# Designing a minibinder for a Micrococcales iron chaperone

The target is an iron chaperone from Micrococcales.

Target sequence: MAEFTDYIAGLGEPEKSAVERIHQRALSRLEGVEEGLGYGMPALTYHGKTLLSVQVAKSHIAYYPFSGAVVGALEGDLANFDHSKGTIRFSVDHPLPDDLVDRLIDLRRAEIDLKPGK

Starting binder: DKEVIKFFRKKFKKFGFSDDELDMLVDIILDPYADSDLSLYEKFSIAYEKIKKEYEEKQRKKKLNQ

Predicted complex (target, then binder):
């Protein structure tokens, strides 16, 4: 199933492109990215675990890293973005920089690799 | 509100989430899943049913691999 791709297909611009950008960065950085559900949301998965999700809300776009430790590791980099333990908020007009997106992806992938699958 | 969160944390804990994962999950659900007019109970109920389905599917796949 292509849950994340199907979610993106239903979005309007300019938010659709903002979410597609993050999807493509994950695909370019990792082999074995799959699609599925993460806590009920369309999400990207890696080795059967939630990698990330991005959801368009009324007044923002939310990046869900599925890891409080990843958010904590990047706290300084996230100073210009509203965030909490499970959520990073951005918008089309205030996007997450490419290098920050890459670091979010890489840190979660590394976290998944350190916890051999059960 | 506090009681709803406590209630659903207990329900989610059955799926093997750590306390840190539960904190993160609560933040995801409270993020405006977000701009929704749904009550807190409704937001958590929807999330619970989706997560339950994911858990049940995972258990079914384990049985198929046995």
């Amino acid at each position: 199933m292509a849950e994340f791709t199907d979610y993106i297909a239903g979005l309007g611009e300019p938010e659709k492109s903002a979410v597609e950008r993050i999807h493509q960065r994950a695909l370019s950085r990792l082999e074995g990215v799959e699609e599925g559900l993460g806590y009920g949301m369309p999400a990207l998965t890696y080795h059967g675990k939630t990698l990330l999700s991005v959801q368009v809300a009324k007044s923002h776009i939310a990046y869900y890293p599925f890891s409080g430790a990843v958010v904590g590791a990047l706290e300084g980099d996230l100073a210009n973005f509203d965030h909490s333990k499970g959520t990073i908020r951005f918008s089309v007009d205030h996007p997450l920089p490419d290098d920050l997106v890459d670091r979010l992806i890489d840190l979660r992938r590394a976290e998944i690799d350190l916890k051999p699958g059960k | 509100d506090k009681e709803v969160i406590k209630f659903f944390r207990k329900k989610f804990k059955k799926f093997g989430f750590s306390d840190d994962e539960l904190d993160m999950l609560v933040d995801i659900i409270l993020d405006p899943y977000a701009d929704s007019d749904l009550s807190l109970y409704e937001k958590f109920s929807i999330a619970y049913e989706k997560i339950k389905k994911e858990y049940e599917e995972k258990q079914r796949k384990k049985k198929l691999n046995q």

Every structure and binding outcome here is a computer prediction, not a measurement.

## Helix 2 and its neighbours

Q: If M24Y, D27W, D31T and E54F were made, would you call the result a stronger or weaker predicted binder?

A: Far weaker, with no reliable bound structure. In the starting design, the binder's Asp27 hydrogen-bonds to the backbone of target Lys85, while its Asp31 bonds to target His60 and Tyr64 and forms a salt bridge with Arg89. Removing both carboxylates while adding aromatic bulk probably spoils the fit.

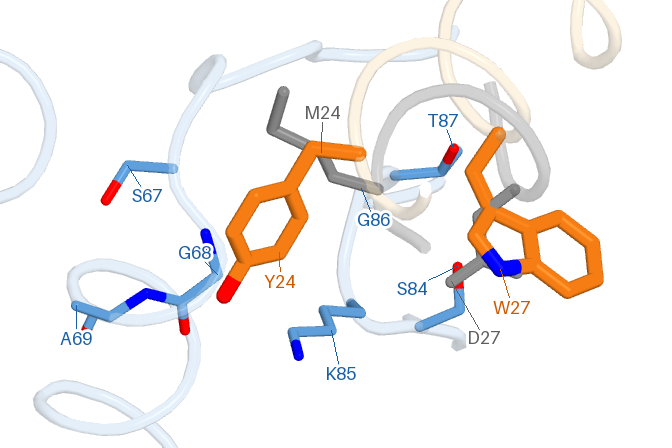
M24Y and D27W on the earlier design's pose near target Ser67, Lys85 and Gly86, with old side chains gray, new ones orange and target residues blue. The close-ups each come from a single predicted structure, whose polar contacts are dashed; the text goes by what most predictions agree on, which may be fewer bonds.

Q: So if I introduce D20M and D27N, does predicted binding go down?

A: Yes, it drops, and the pose becomes uncertain. Both binder aspartates engage target Lys85 in the starting design, Asp20 through a salt bridge. Asparagine keeps the shape of Asp27 but not its charge, which may matter beside a lysine.

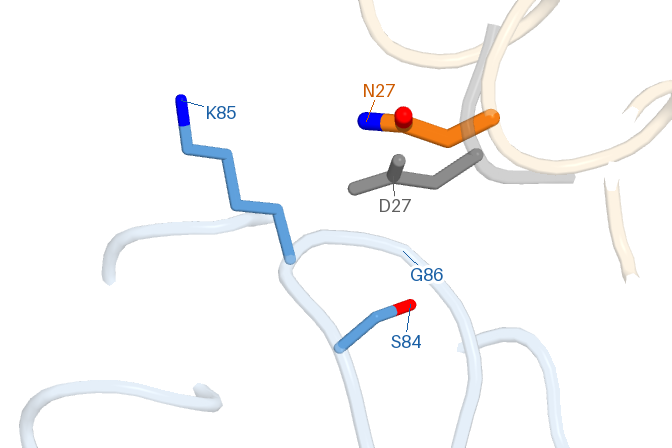
D27N beside target Ser84, Lys85 and Gly86.

Q: Do D20N, D31L, D35N and I51F weaken or strengthen the modelled grip?

A: They weaken it, again leaving no trustworthy pose. The replacements neutralize binder aspartates facing target Lys85, Arg89 and Lys58, and enlarge a helix 3 side chain resting on target Tyr39. Lost charge pairing is a plausible cause.

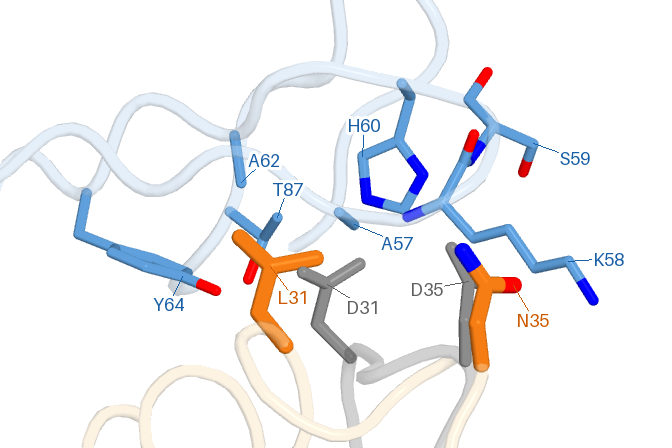
D31L and D35N on the earlier design's pose, near target Lys58, His60 and Tyr64.

Q: If you tried S18G, L25V, I28V and E54Q, what outcome would you predict?

A: An improvement, and this mutant becomes the current lead. The binder's Val25 still meets target Tyr39, and Val28 keeps target Met41 and Tyr64 while trading Phe66 for Gly86. Binder Gln54 bonds to the backbone of target Leu37 and Gly40, where glutamate used Tyr39 and Gly40. The binder's Gly18 makes no lasting contact.

Elsewhere in the binder, Glu21 gains a hydrogen bond to target Tyr39, Asp27 shifts its backbone bond from target Lys85 to Thr87, and Asp20 loses its salt bridge. Smaller side chains may let helix 2 settle better, though no single replacement can take the credit.

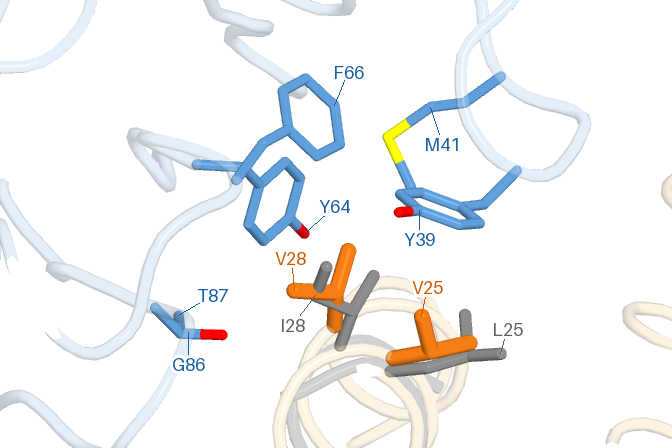
I28V and L25V near target Tyr39, Met41, Tyr64 and Phe66.

Q: Would M24F, D27E, P32E and K50N make the current lead a stronger or weaker binder in the model?

A: Much weaker, with no dependable pose. In the lead, Asp27 hydrogen-bonds to target Ser84, Gly86 and Thr87. Glutamate preserves the charge but may overshoot these partners. A rigid ring at binder position 24 could also crowd target Tyr39 and Phe66.

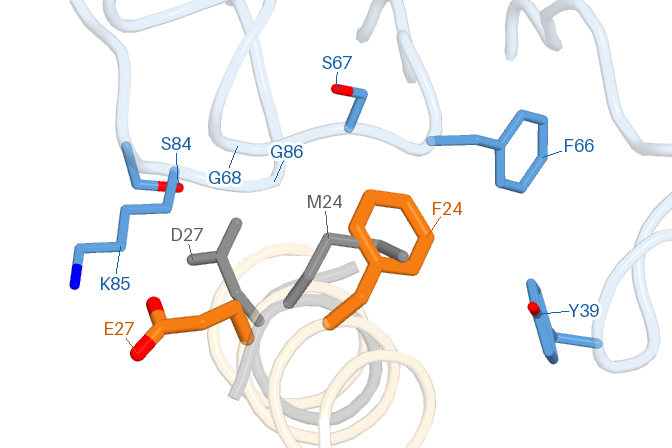
M24F and D27E near target Tyr39, Phe66, Ser84 and Gly86.

Q: Does computed binding go down with M24V and A47G?

A: No, it goes up, and both replacements are carried forward. The binder's Val24 touches target Tyr39 and Phe66 just as methionine did, and its Val28 now reaches Tyr39, while its Glu21 eases away. A compact side chain may cover these rings more neatly. Binder Gly47 has no stable target contact, but an indirect contribution remains possible.

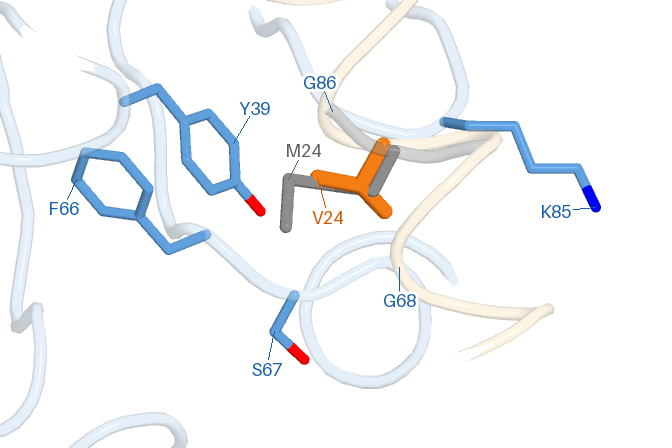
M24V beside target Tyr39 and Phe66.

Q: Could you tell me whether V25M, V28H, P32I and K50L loosen or tighten the predicted hold?

A: They loosen it. The binder's Ile32 reaches target Met41, Gln55 and Tyr64, where proline only grazed Ala57 and Tyr64. However, binder His28 gives up target Met41 and Gly86 for Phe66, Phe17 leaves target Tyr39, and Asp27 loses a bond to target Thr87. A polar ring at position 28 may sit poorly on this largely hydrophobic surface.

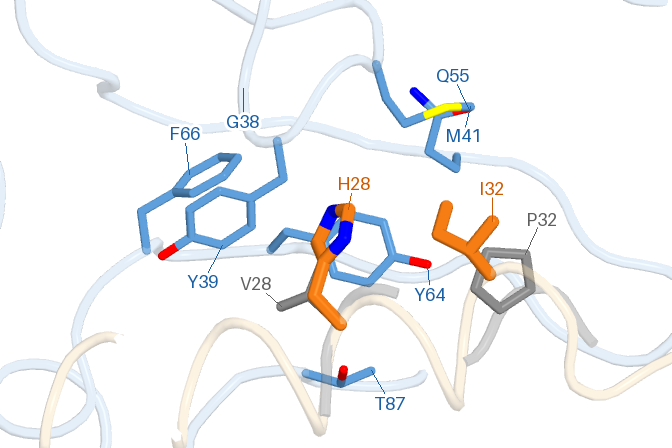
V28H and P32I near target Tyr39, Met41, Gln55 and Tyr64.

## The loop after helix 2

Q: What would you anticipate from D35Q alone?

A: Essentially no change in predicted binding, so the lead stays. The binder's Gln35 still lies against target Lys58 but lacks aspartate's hydrogen bond to target Ser59. Neither that bond nor the negative charge seems essential here.

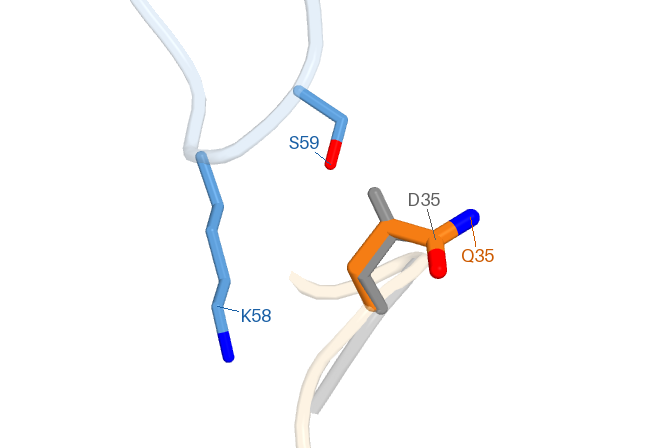
D35Q beside target Lys58 and Ser59.

## Around target Tyr39

Q: With only V25I, would you call the modelled binder stronger or weaker?

A: Weaker. Both side chains rest against target Tyr39, so the contacts do not explain the loss. Isoleucine adds just one carbon, which suggests that this helix 2 position has little room to spare.

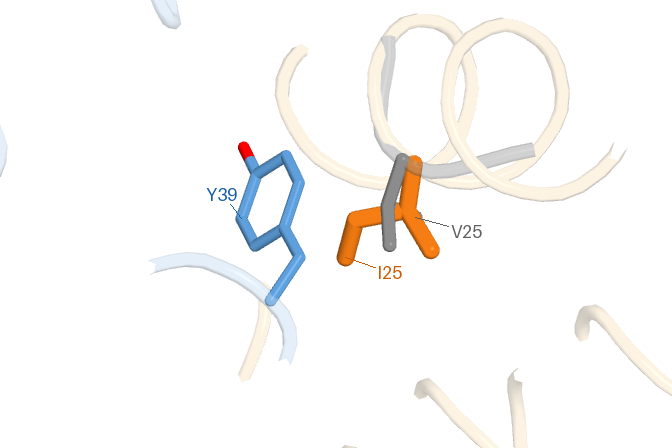
V25I beside target Tyr39.

Q: If I introduce F17L and I29A, does predicted binding fall?

A: Yes, sharply. In the lead, loop residue Phe17 leans on target Tyr39 and Ile29 brushes it; neither replacement maintains contact. The binder's Val24 also leaves Tyr39, and its Asp27 loses its bonds to target Thr87. Trimming both side chains may remove support that positions helix 2.

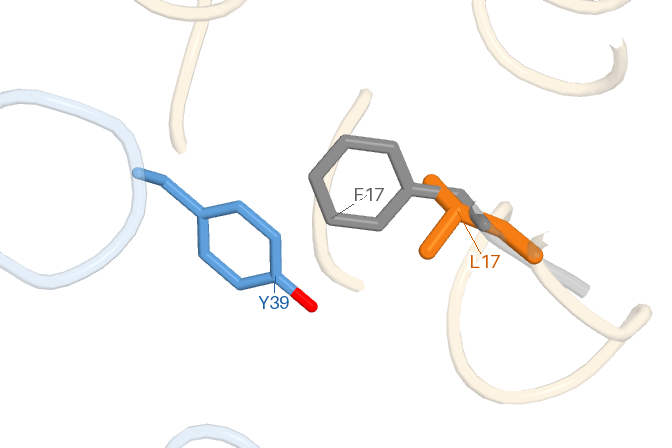
F17L beside target Tyr39.

Q: Does I29V by itself weaken or strengthen the expected grip?

A: It strengthens it, and Val29 joins the current lead. The binder's faint contact with target Tyr39 from this position disappears and nothing is gained, so contacts offer no explanation. Valine may simply fit better within the binder.

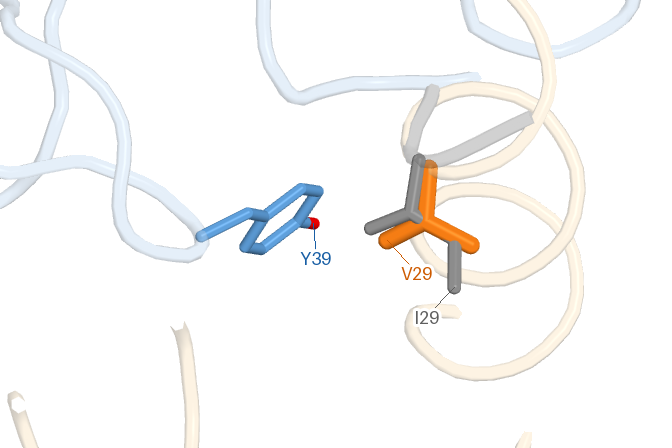
I29V near target Tyr39.

## Helices 2 and 3

Q: If you tried K53P, what would you expect the model to show for binding?

A: A large decline. Neither lysine nor proline here contacts the target consistently. Binder Asp23 gains a salt bridge with target Lys85, and binder Asp31 loses some contact with target His60. Proline lacks the backbone NH that a helix needs, so it probably distorts helix 3 next to the binder's Gln54.

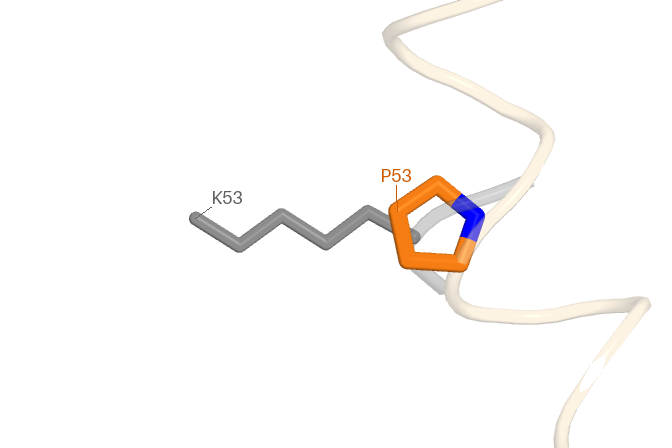
K53P, with no target residue close enough to draw.

Q: Would V25W and P32Y give a stronger or weaker predicted binder?

A: A far weaker one. The binder's Tyr32 reaches target Met41, Gln55 and Tyr64, and its backbone bonds to Tyr64. Binder Trp25 still meets target Tyr39, but Phe17 no longer does. Since even isoleucine is unfavorable at position 25, tryptophan is a likely culprit, though Tyr32 may share the blame.

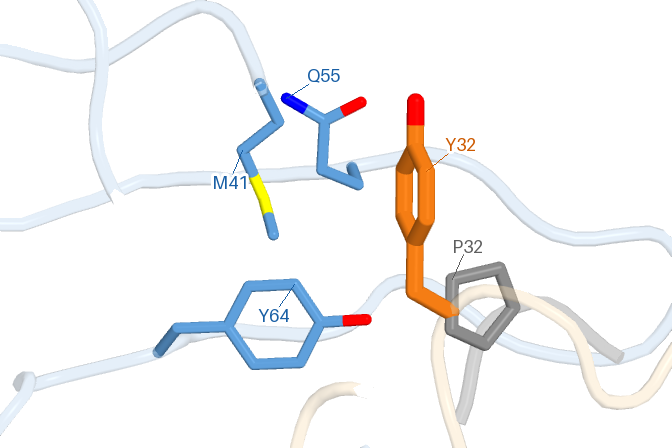
P32Y near target Met41, Gln55 and Tyr64.

Q: And with E21P and I51L, does computed binding go down?

A: Yes, steeply, and the binder cannot be placed with confidence. In the lead, Glu21 only skims target Tyr39, while Ile51 rests on it. Proline could disturb helix 2, or leucine's different branching could upset the packing; this mutant cannot separate the two.

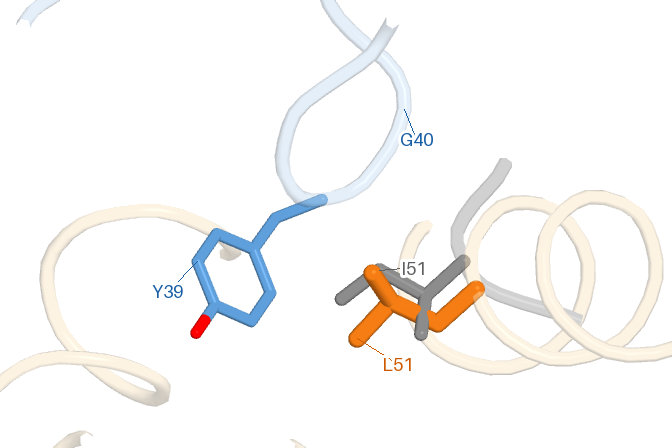
I51L near target Tyr39 and Gly40.

Q: Do P32L, A34S, Y41F and F44L weaken or strengthen the predicted grip?

A: They strengthen it, and this mutant becomes the current lead. The binder's Leu32 covers target Met41, Gln55 and Tyr64, and its Ser34 grazes target His60 instead of Arg89. Binder Asp35 trades its bond with target Ser59 for one to the Lys58 backbone, and binder Lys50 leaves target Gly40. Phe41 and Leu44, in the binder's helix 3, make no persistent target contact.

Leucine plausibly fills space that proline left open. Yet isoleucine and tyrosine reach the same patch in mutants that fare worse, so the accompanying replacements may matter too.

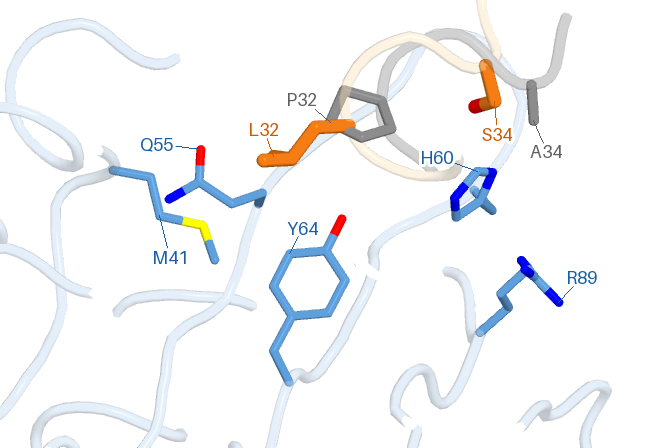
P32L and A34S near target Met41, Gln55, His60 and Tyr64.

Q: What outcome would you anticipate from V24D, V25L, S45Q and Q54E?

A: A marked decline in predicted binding. The binder's Asp24 bonds to the backbone of target Gly68, but loses target Phe66 and puts a charge beside Tyr39. Binder Glu54 loses the bond to target Leu37's backbone, perhaps because it cannot donate hydrogen bonds as glutamine does. The binder's Leu25 restores bulk against Tyr39, and its Gln45 has no regular contact.

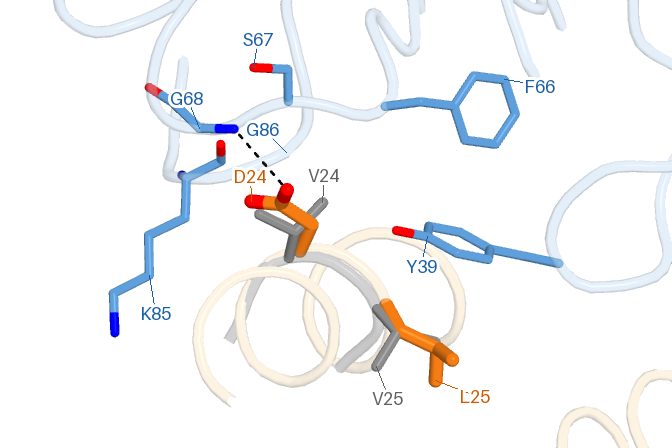
V24D and V25L near target Tyr39, Phe66 and Gly68.

Q: If D23G, V25T, D27E and D31F were made, would the modelled binder be stronger or weaker?

A: Far weaker, with no credible pose. The binder gives up Asp23's salt bridge to target Lys85 and Asp31's bonds to target His60, Tyr64 and Arg89, while lengthening Asp27. Disturbing all these polar anchors together probably leaves too little to orient helix 2.

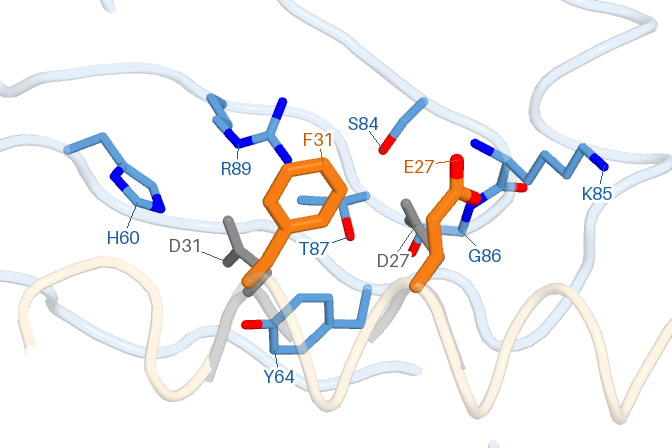
D31F and D27E on the earlier design's pose, near target His60, Tyr64, Thr87 and Arg89.

Q: So if I introduce V24M, V28I, L32R and Q54E, does predicted binding go down?

A: Yes, substantially. The binder's Met24 and Ile28 actually touch more of the target than the valines do. But its Arg32 keeps only target Met41, losing Gln55 and Tyr64, and its Glu54 bonds to the backbone of target Tyr39 in place of Leu37. Extra bulk and poorly placed charges may outweigh the added contact.

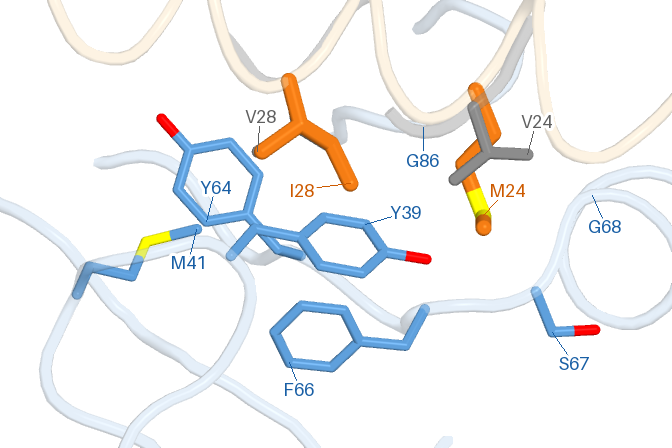
V28I and V24M near target Tyr39, Tyr64, Phe66 and Gly86.

## The whole interface

The best design carries S18G, M24V, L25V, I28V, I29V, P32L, A34S, Y41F, F44L, A47G and E54Q. It is predicted to bind far better than the starting design, with a confidently modelled interface.

Final binder: DKEVIKFFRKKFKKFGFGDDELDVVVDVVLDLYSDSDLSLFEKLSIGYEKIKKQYEEKQRKKKLNQ

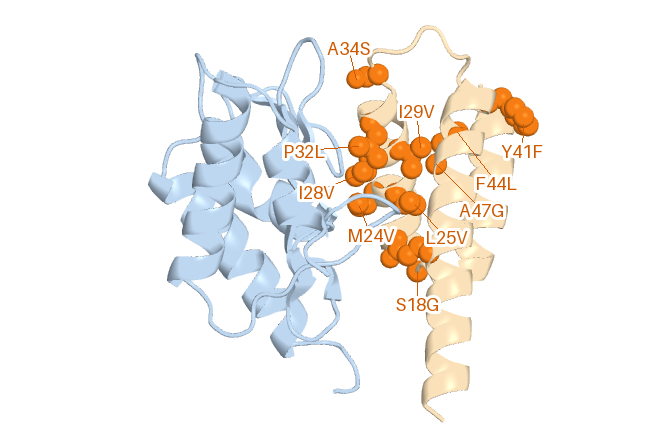
The final complex, with the target pale blue, the binder pale orange and side chains that differ from the start as orange spheres.

The predictions favor compact hydrophobic side chains against target Tyr39, Tyr64 and Phe66: valines at binder positions 24, 25 and 28, with Phe17 and Ile51 also meeting Tyr39. Valine is preferred just off the interface at position 29, and leucine at 32 suits target Met41, Gln55 and Tyr64. Only the preferences at 25 and 29 are supported by single replacements.

Around this patch, they favor short acidic side chains: binder Asp23 for target Lys85, Asp27 for target Ser84, Gly86 and Thr87, and Asp31 for target His60, Tyr64 and Arg89. Every mutant that replaces Asp27 or Asp31 lacks a reliable pose, though each has other changes too. Neutral glutamine at binder position 54 suits the backbone of target Leu37 and Gly40, while position 35 accepts aspartate or glutamine.

The predictions argue against larger side chains at binder positions 24, 25 and 28, charges at 24 or 32, and new prolines within the helices. Against this target, a close fit appears to count for more than added contact.